Target, an HPt domain-containing protein from Eubacteriales: MQRTDRAAFGISDFYEAVGGDLDEVIDRLEDLDMVKENLLDFSEDTAYAELTENLRKNDSKDAFRAAHTLKGICYTFGIGRLGDSAAAICEELRRGAFPTGEMTERLTKEYDLVIRAIGRLRDGR

Starting binder, a 79-residue miniprotein: SKRERLIEAVIDSLRYQAEDFEDREELVEFGRELLERFLKYFPKEYLDELREQEDFEELIKVAEELVRRYEEERRRRRR

Here is the predicted structure of the unmutated complex.
């Protein structure tokens, strides 16, 4: 079989995959090429790694800042599910508590989902 | 402009999140970290100017001015 074409994976498919709102992103940022460029850059961003590392180290100040950074990136680009998981962690840290294992598991699952979707967006597949 | 829209969105996020910070130095550091992610293509001198700000509201004002300055310089080069 020589047919190997797949349906293209575009920015609309990305937002469906990560549970985001493309219409909101269009309203906010308008330039979808710029949005795509920043989404591809997100796979190199360190906020998630900083958050998880500082949680492991029990460094609540640096974890708090990393969680807010991740949340800010996510909401700016309409990645609402990952953003919500970061927001929950922000709230726990603000209250002086560390996130539960369930909360960090959710964060990791949502992050992995986004990273995989970014990979598909980069490849167009 | 496109960069101005992006920075306005980032600033809206910063202002929304600022209420969670009790420590002013931590708030400013958060603001610098988030803004720099979206201004990383700017000349180093612009980024240095942003990093010098120790007040949250001044940080925001400088970020807005740097974006306007950058876009103005780009328009001159393209004419």
């Amino acid at each position: 079989m020589q047919r190997t074409d797949r349906a293209a994976f575009g920015i609309s498919d990305f937002y469906e995959a990560v549970g985001g709102d493309l219409d909101e992103v269009i309203d906010r940022l308008e330039d979808l090429d710029m949005v795509k460029e920043n989404l591809l850059d997100f796979s190199e961003d360190t906020a998630y790694a900083e958050l998880t590392e500082n949680l492991r180290k029990n460094d609540s100040k640096d974890a708090f800042r990393a969680a807010h950074t991740l949340k800010g990136i996510c909401y700016t680009f309409g990645i609402g599910r990952l953003g919500d998981s970061a927001a929950a962690i922000c709230e726990e840290l603000r209250r002086g508590a560390f996130p539960t294992g369930e909360m960090t598991e959710r964060l990791t699952k949502e992050y992995d989902l986004v990273i995989r979707a970014i990979g598909r967006l980069r490849d167009g597949r | 402009s496109k960069r101005e829209r992006l920075i306005e969105a980032v600033i809206d996020s910063l202002r929304y999140q600022a209420e969670d910070f009790e420590d002013r130095e931590e708030l400013v550091e958060f603001g610098r970290e988030l803004l720099e992610r979206f201004l990383k293509y700017f000349p180093k001198e612009y980024l240095d100017e942003l990093r010098e700000q120790e007040d949250f509201e001044e940080l925001i004002k400088v970020a807005e001015e740097l974006v306007r300055r950058y876009e103005e310089e780009r328009r001159r080069r393209r004419r």

All structures and binding outcomes here are a model's predictions, computed rather than measured.

## Design 1

In the binder's first helix, lysine 2 is mutated to arginine and glutamine 17 to tyrosine. Predicted affinity is far lower than for the starting binder. Lys2 had formed a salt bridge with target Asp31, while Gln17 lay against target His68 and Lys71 and hydrogen-bonded to the His68 backbone. The variant cannot be placed reliably, so crowding by the tyrosine ring is only a possible explanation. Neither mutation is kept.

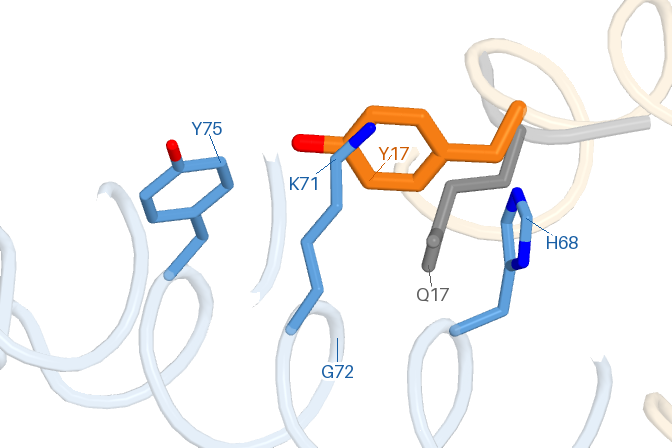
Glutamine 17 (old side chain, gray) to tyrosine (new, orange), overlaid on the earlier pose, with target His68, Lys71, Gly72 and Tyr75 in blue. The close-ups each come from a single predicted structure, whose polar contacts are dashed; the description keeps to bonds found in a majority of the models.

## Design 2

Mutating glutamine 17 to proline and, in helix 2, leucine 34 to valine puts this design far behind the start in the prediction. No dependable binding arrangement emerges. Leu34 had only grazed target Thr69, Gly72 and Ile73, so proline is the likelier cause: it cannot donate glutamine's hydrogen bond and tends to break helices. The starting binder stays.

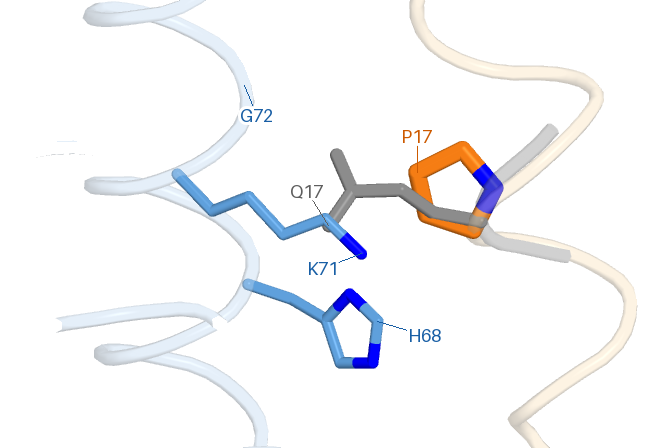
Glutamine 17 to proline, beside target His68, Lys71 and Gly72.

## Design 3

This design takes phenylalanine 21 to serine, in the loop after helix 1, and arginine 37 to asparagine, in helix 2. It is far inferior to the start by the score and is dropped. Phe21 had rested on target Phe64 and His68, and Arg37 had paired with target Asp45 while covering Thr69 and Ile73. Short polar residues probably replace neither interaction, though the modelled complex is too uncertain to show this.

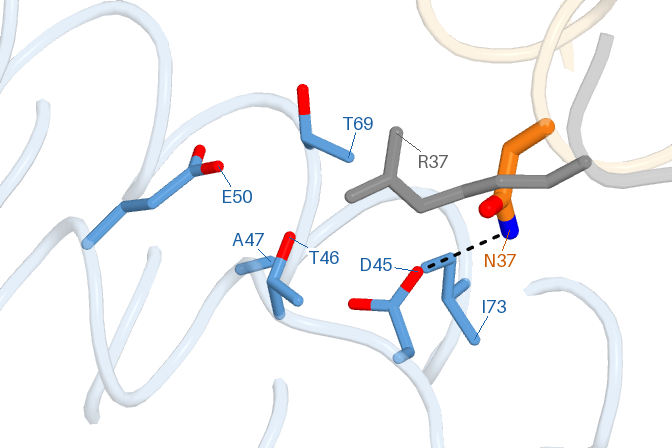
Arginine 37 to asparagine, near target Asp45, Thr69 and Ile73.

## Design 4

The mutations are arginine 3 to tyrosine, in helix 1, and tyrosine 41 to histidine, in the loop after helix 2. Predicted affinity is higher than for the start. Position 3 has no lasting target contact either way, and His41 keeps tyrosine's hydrogen bond to target Asp41.

Elsewhere, binder Arg5 gains a hydrogen bond to the backbone of target Asp27, and binder Arg37 a salt bridge to target Glu50. Binder Lys2 meets target Met34 but loses its salt bridge to Asp31. These shifts do not reveal which mutation helps. Both are carried forward in the best design so far.

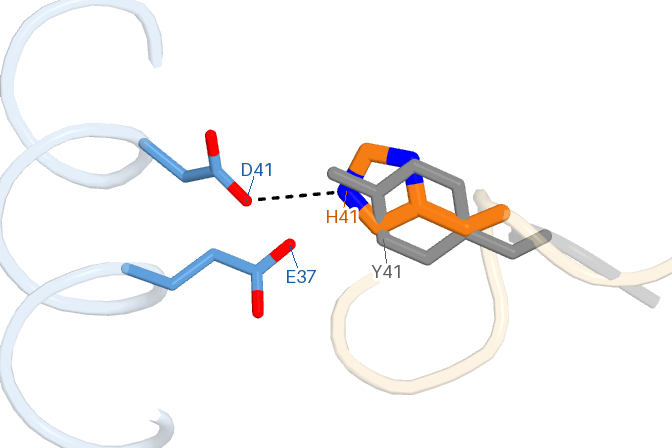
Tyrosine 41 to histidine, with target Glu37 and Asp41.

## Design 5

Changing serine 13 to tyrosine, in helix 1, and arginine 37 to isoleucine is expected to reduce affinity relative to design 4. Where serine hardly reached the target, Tyr13 hydrogen-bonds to target His68 and the Gly72 backbone. Ile37, however, touches only target Ile73, giving up salt bridges to Asp45 and Glu50 and a hydrogen bond to Thr46. Losing the positive charge at this acidic patch may outweigh tyrosine's new contacts. Both mutations are discarded.

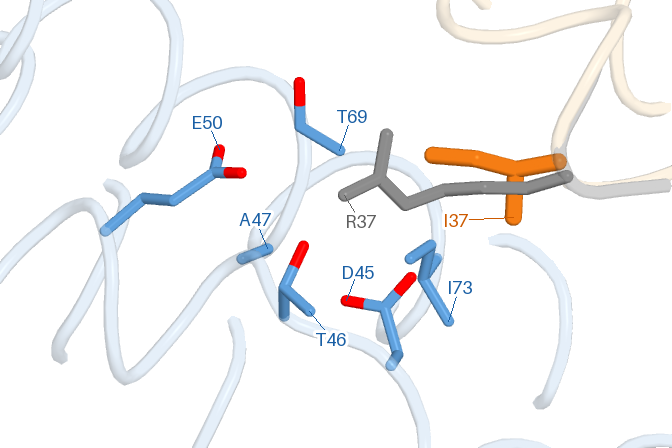
Arginine 37 to isoleucine, with target Asp45, Thr46, Glu50 and Ile73.

## Design 6

Serine 13 to glutamine is paired with glutamate 29 to lysine, in helix 2. The design comes out ahead of design 4 in the prediction and becomes the best design so far. Gln13 settles against target Gly72 and Tyr75, plausibly because a longer side chain can use the room that glycine leaves open.

Lys29 still touches target Arg65, now as a like charge, which would ordinarily be unfavorable. Nearby, binder Glu26 gains contact with target Arg65 and binder Phe30 with target Thr69, while binder Arg37 loses its bridge to target Glu50. Neither mutation can be credited alone, and both are kept.

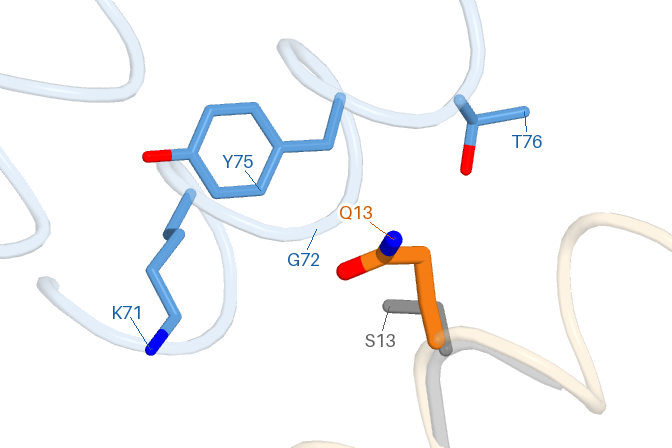
Serine 13 to glutamine, facing target Lys71, Gly72, Tyr75 and Thr76.

## Design 7

With alanine 9 to threonine, in helix 1, and arginine 37 to lysine, predicted affinity is about the same as for design 6. Thr9 keeps alanine's contact with target Arg28 and adds Leu29 and Thr76. Lys37 loses the hydrogen bond to target Thr46 but preserves the Asp45 salt bridge, suggesting that either long, positive side chain serves here. Design 6 is retained.

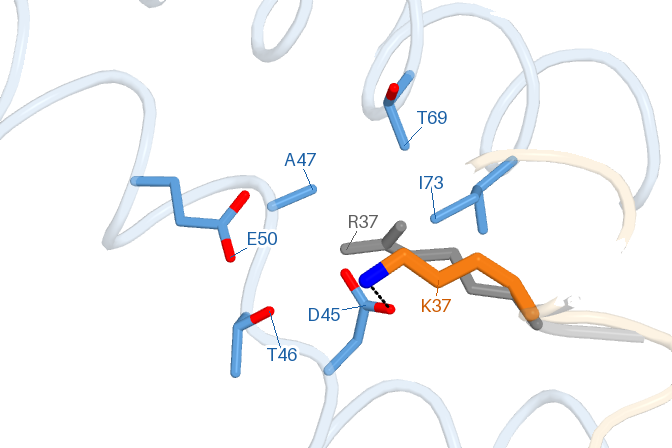
Arginine 37 to lysine, among target Asp45, Thr46, Thr69 and Ile73.

## Design 8

Aspartate 48 to glutamate, in helix 3, and isoleucine 60 to leucine, in helix 4, leave the design level with design 6 by the score. Both are conservative changes at positions that make no consistent target contact before or after. Neither is adopted.

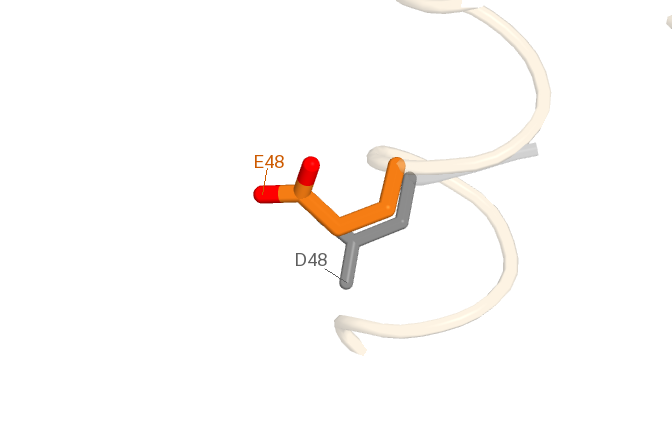
Aspartate 48 to glutamate, with no target residue near enough to draw.

## Design 9

Mutating valine 10 to alanine, in helix 1, and leucine 34 to methionine is expected to leave affinity about unchanged. Position 10 only brushes target Thr76 with either residue. The flexible, nonpolar Met34 covers target Thr69 and Gly72 as leucine did, apparently an even exchange. Design 6 remains the best design so far.

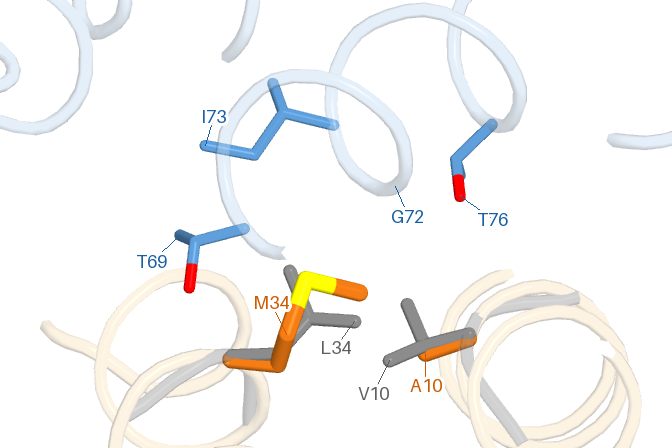
Leucine 34 to methionine and valine 10 to alanine, with target Thr69, Gly72, Ile73 and Thr76.

## Design 10

This design carries glutamate 19 to proline, in helix 1, and arginine 32 to alanine, in helix 2. It roughly ties with design 6 in the prediction and is set aside. Neither position engages the target in either design. Proline may be tolerated because it falls near the end of the helix.

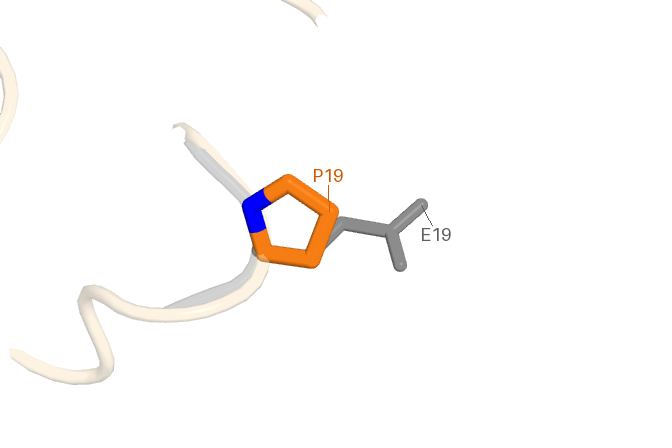
Glutamate 19 to proline, with no target residue within drawing distance.

## Design 11

Phenylalanine 21 to tyrosine is combined with arginine 37 to lysine. Predicted affinity is similar to that of design 6, which stays. Tyr21 loses contact with target Arg65 but holds an aromatic ring against Phe64 and His68. Lys37 leaves target Ile73 yet keeps the Asp45 salt bridge and Thr46 hydrogen bond. Both seem to preserve the chemistry that matters.

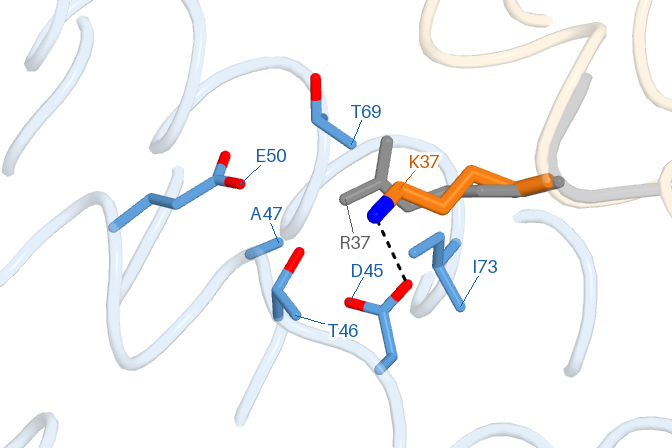
Arginine 37 to lysine, beside target Asp45, Thr46 and Thr69.

## Design 12

In helix 2, glutamate 26 is mutated to asparagine and phenylalanine 38 to isoleucine. The design is comparable to design 6 by the score. Asn26 trades a salt bridge with target Arg65 for hydrogen bonds to Arg65 and the Lys61 backbone, and removes a negative charge near target Asp62, which may compensate. Ile38 keeps phenylalanine's contact with target Phe77 but not Ile73. Neither mutation is carried forward.

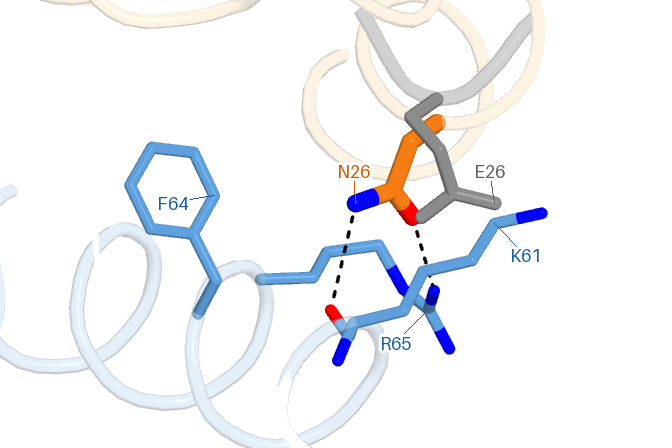
Glutamate 26 to asparagine, with target Lys61, Phe64 and Arg65.

## Design 13

Glutamate 33 to lysine, in helix 2, and histidine 41 to glutamine bring no clear change in predicted affinity. Position 33 switches its salt bridge from target Arg65 to target Glu50, so either charge finds a partner. His41 only skims target Glu37 and Asp41 in design 6, so Gln41 probably gives up little by losing touch. Design 6 stands.

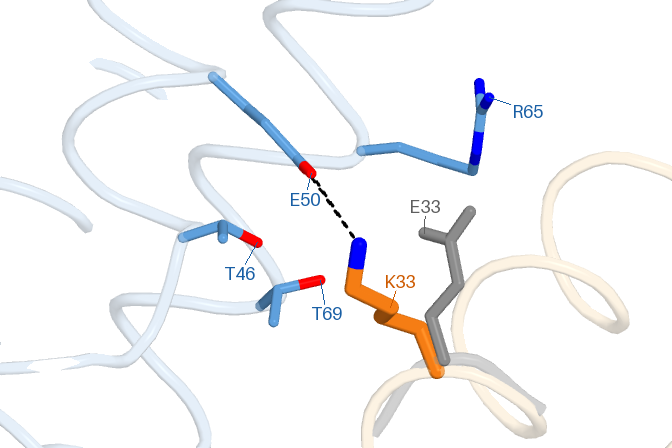
Glutamate 33 to lysine, near target Glu50 and Arg65.

## Design 14

Helix 1 receives arginine 5 to glutamate and aspartate 20 to lysine. The design comes out behind design 6 in the prediction. Arg5 had a salt bridge to target Glu30 and hydrogen bonds to the Asp27 and Arg28 backbone; Glu5 loses these and faces Glu30 with a like charge. Lys20 gains a salt bridge to target Glu91, but loses aspartate's hydrogen bond to His68 and sits beside the positive Arg94. Repulsion at either site could explain the decline, and both mutations are dropped.

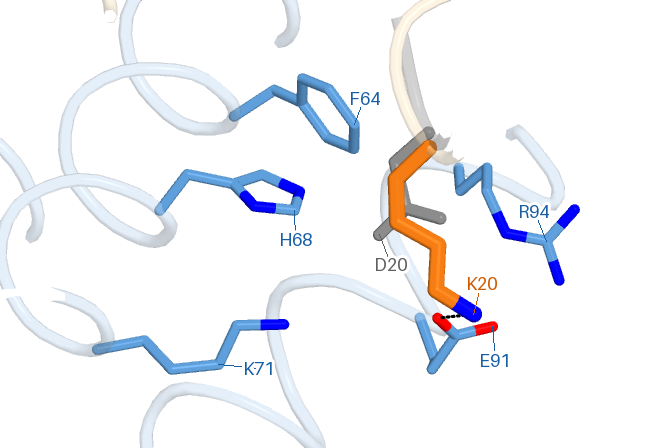
Aspartate 20 to lysine, with target His68, Glu91 and Arg94.

## Design 15

With leucine 6 to valine, in helix 1, and lysine 29 to glutamine, the design runs even with design 6 in the prediction. The shorter Val6 still touches target Met34 but no longer Phe77. Gln29 stays against target Arg65 without lysine's like charge. The effects may be small or may cancel, and design 6 is kept.

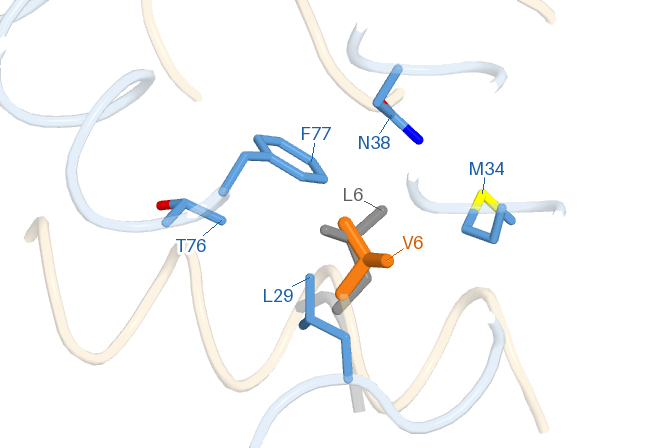
Leucine 6 to valine, near target Leu29, Met34 and Phe77.

## Design 16

Alanine 9 to isoleucine and leucine 34 to phenylalanine leave predicted affinity essentially where it was. Position 9 shifts from target Arg28 to Leu29, and Phe34 lies on target Thr69 and Gly72 as leucine did. Both sites appear to accept more nonpolar bulk, with no net benefit. Design 6 remains the best design so far.

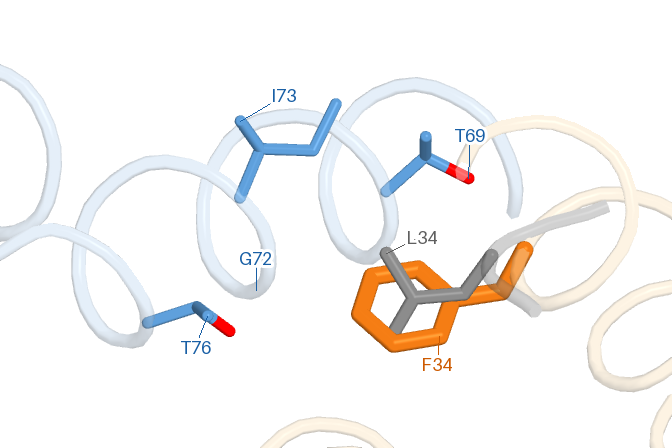
Leucine 34 to phenylalanine, over target Thr69, Gly72, Ile73 and Thr76.

## Design 17

Mutating phenylalanine 30 to tyrosine and phenylalanine 38 to tyrosine, both in helix 2, is expected to reduce affinity relative to design 6. Tyr30 keeps its contacts with target Arg65, His68 and Thr69 and adds a hydrogen bond to the His68 backbone. Tyr38 retains target Phe77 but loses Ile73, and binder Gln13 comes away from target Gly72 and Tyr75. One or both hydroxyls may be costly to bury or may disturb the fit. Neither mutation is kept.

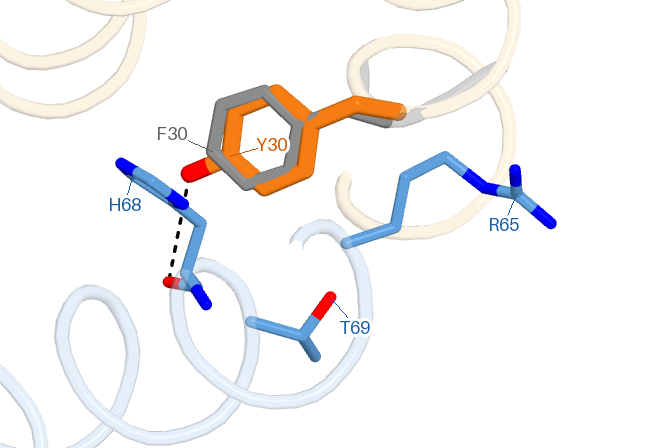
Phenylalanine 30 to tyrosine, against target Arg65, His68 and Thr69.

## Design 18

The mutations are glutamine 13 to alanine and phenylalanine 30 to arginine. The design is far inferior to design 6 by the score and is discarded. Its placement on the target is too uncertain to give new contacts. Alanine presumably cannot match glutamine's reach to target Gly72 and Tyr75, and arginine would put a positive charge where a nonpolar ring lay against target Arg65.

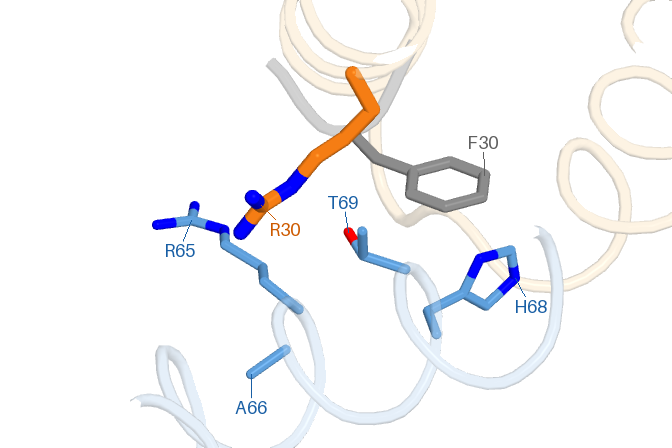
Phenylalanine 30 to arginine, with target Arg65, Ala66, His68 and Thr69.

## The best design overall

Design 6 is the best overall, with higher predicted affinity than the start and a confidently modelled interface. It carries arginine 3 to tyrosine, serine 13 to glutamine, glutamate 29 to lysine and tyrosine 41 to histidine.

Final sequence: SKYERLIEAVIDQLRYQAEDFEDREELVKFGRELLERFLKHFPKEYLDELREQEDFEELIKVAEELVRRYEEERRRRRR

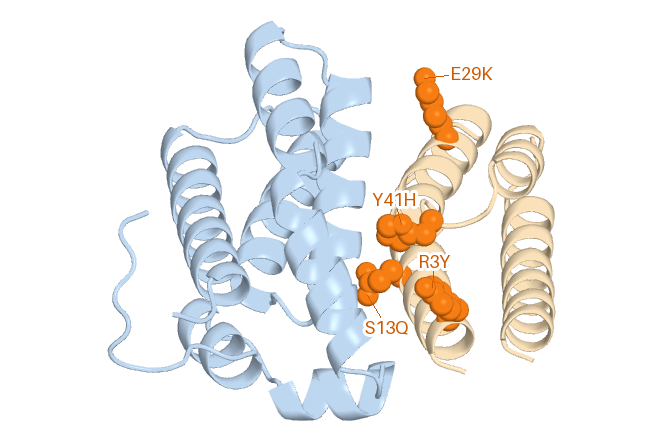
The whole final complex, with the target pale blue, the binder pale orange and the side chains that differ from the start as orange spheres.

## What the predictions favor

The binder's first two helices and the loops after them carry the modelled interface. Because mutations came in pairs, the preferences of individual positions are inferences.

Around target Phe64, Arg65 and His68, the predictions favor aromatic rings: phenylalanine at binder position 30, and phenylalanine or tyrosine at 21. Alongside them, they favor glutamine at 17 for hydrogen bonding to target His68, and glutamine at 13 to reach target Gly72 and Tyr75. Nonpolar residues suit binder positions 6, 34 and 38, facing target Met34, Gly72, Ile73 and Phe77, with some freedom in size.

For charge, they favor arginine or lysine at binder position 37 opposite target Asp45, arginine at 5 opposite target Glu30, and aspartate at 20 beside target His68 and Arg94. Binder positions 26, 29 and 33 are more forgiving.

The predictions argue against removing the positive charge at 37, reversing the charges at 5 and 20 together, or placing tyrosine at both 30 and 38. The largest predicted losses come in designs with proline or tyrosine at 17, serine at 21, or arginine at 30, all positions that face target His68.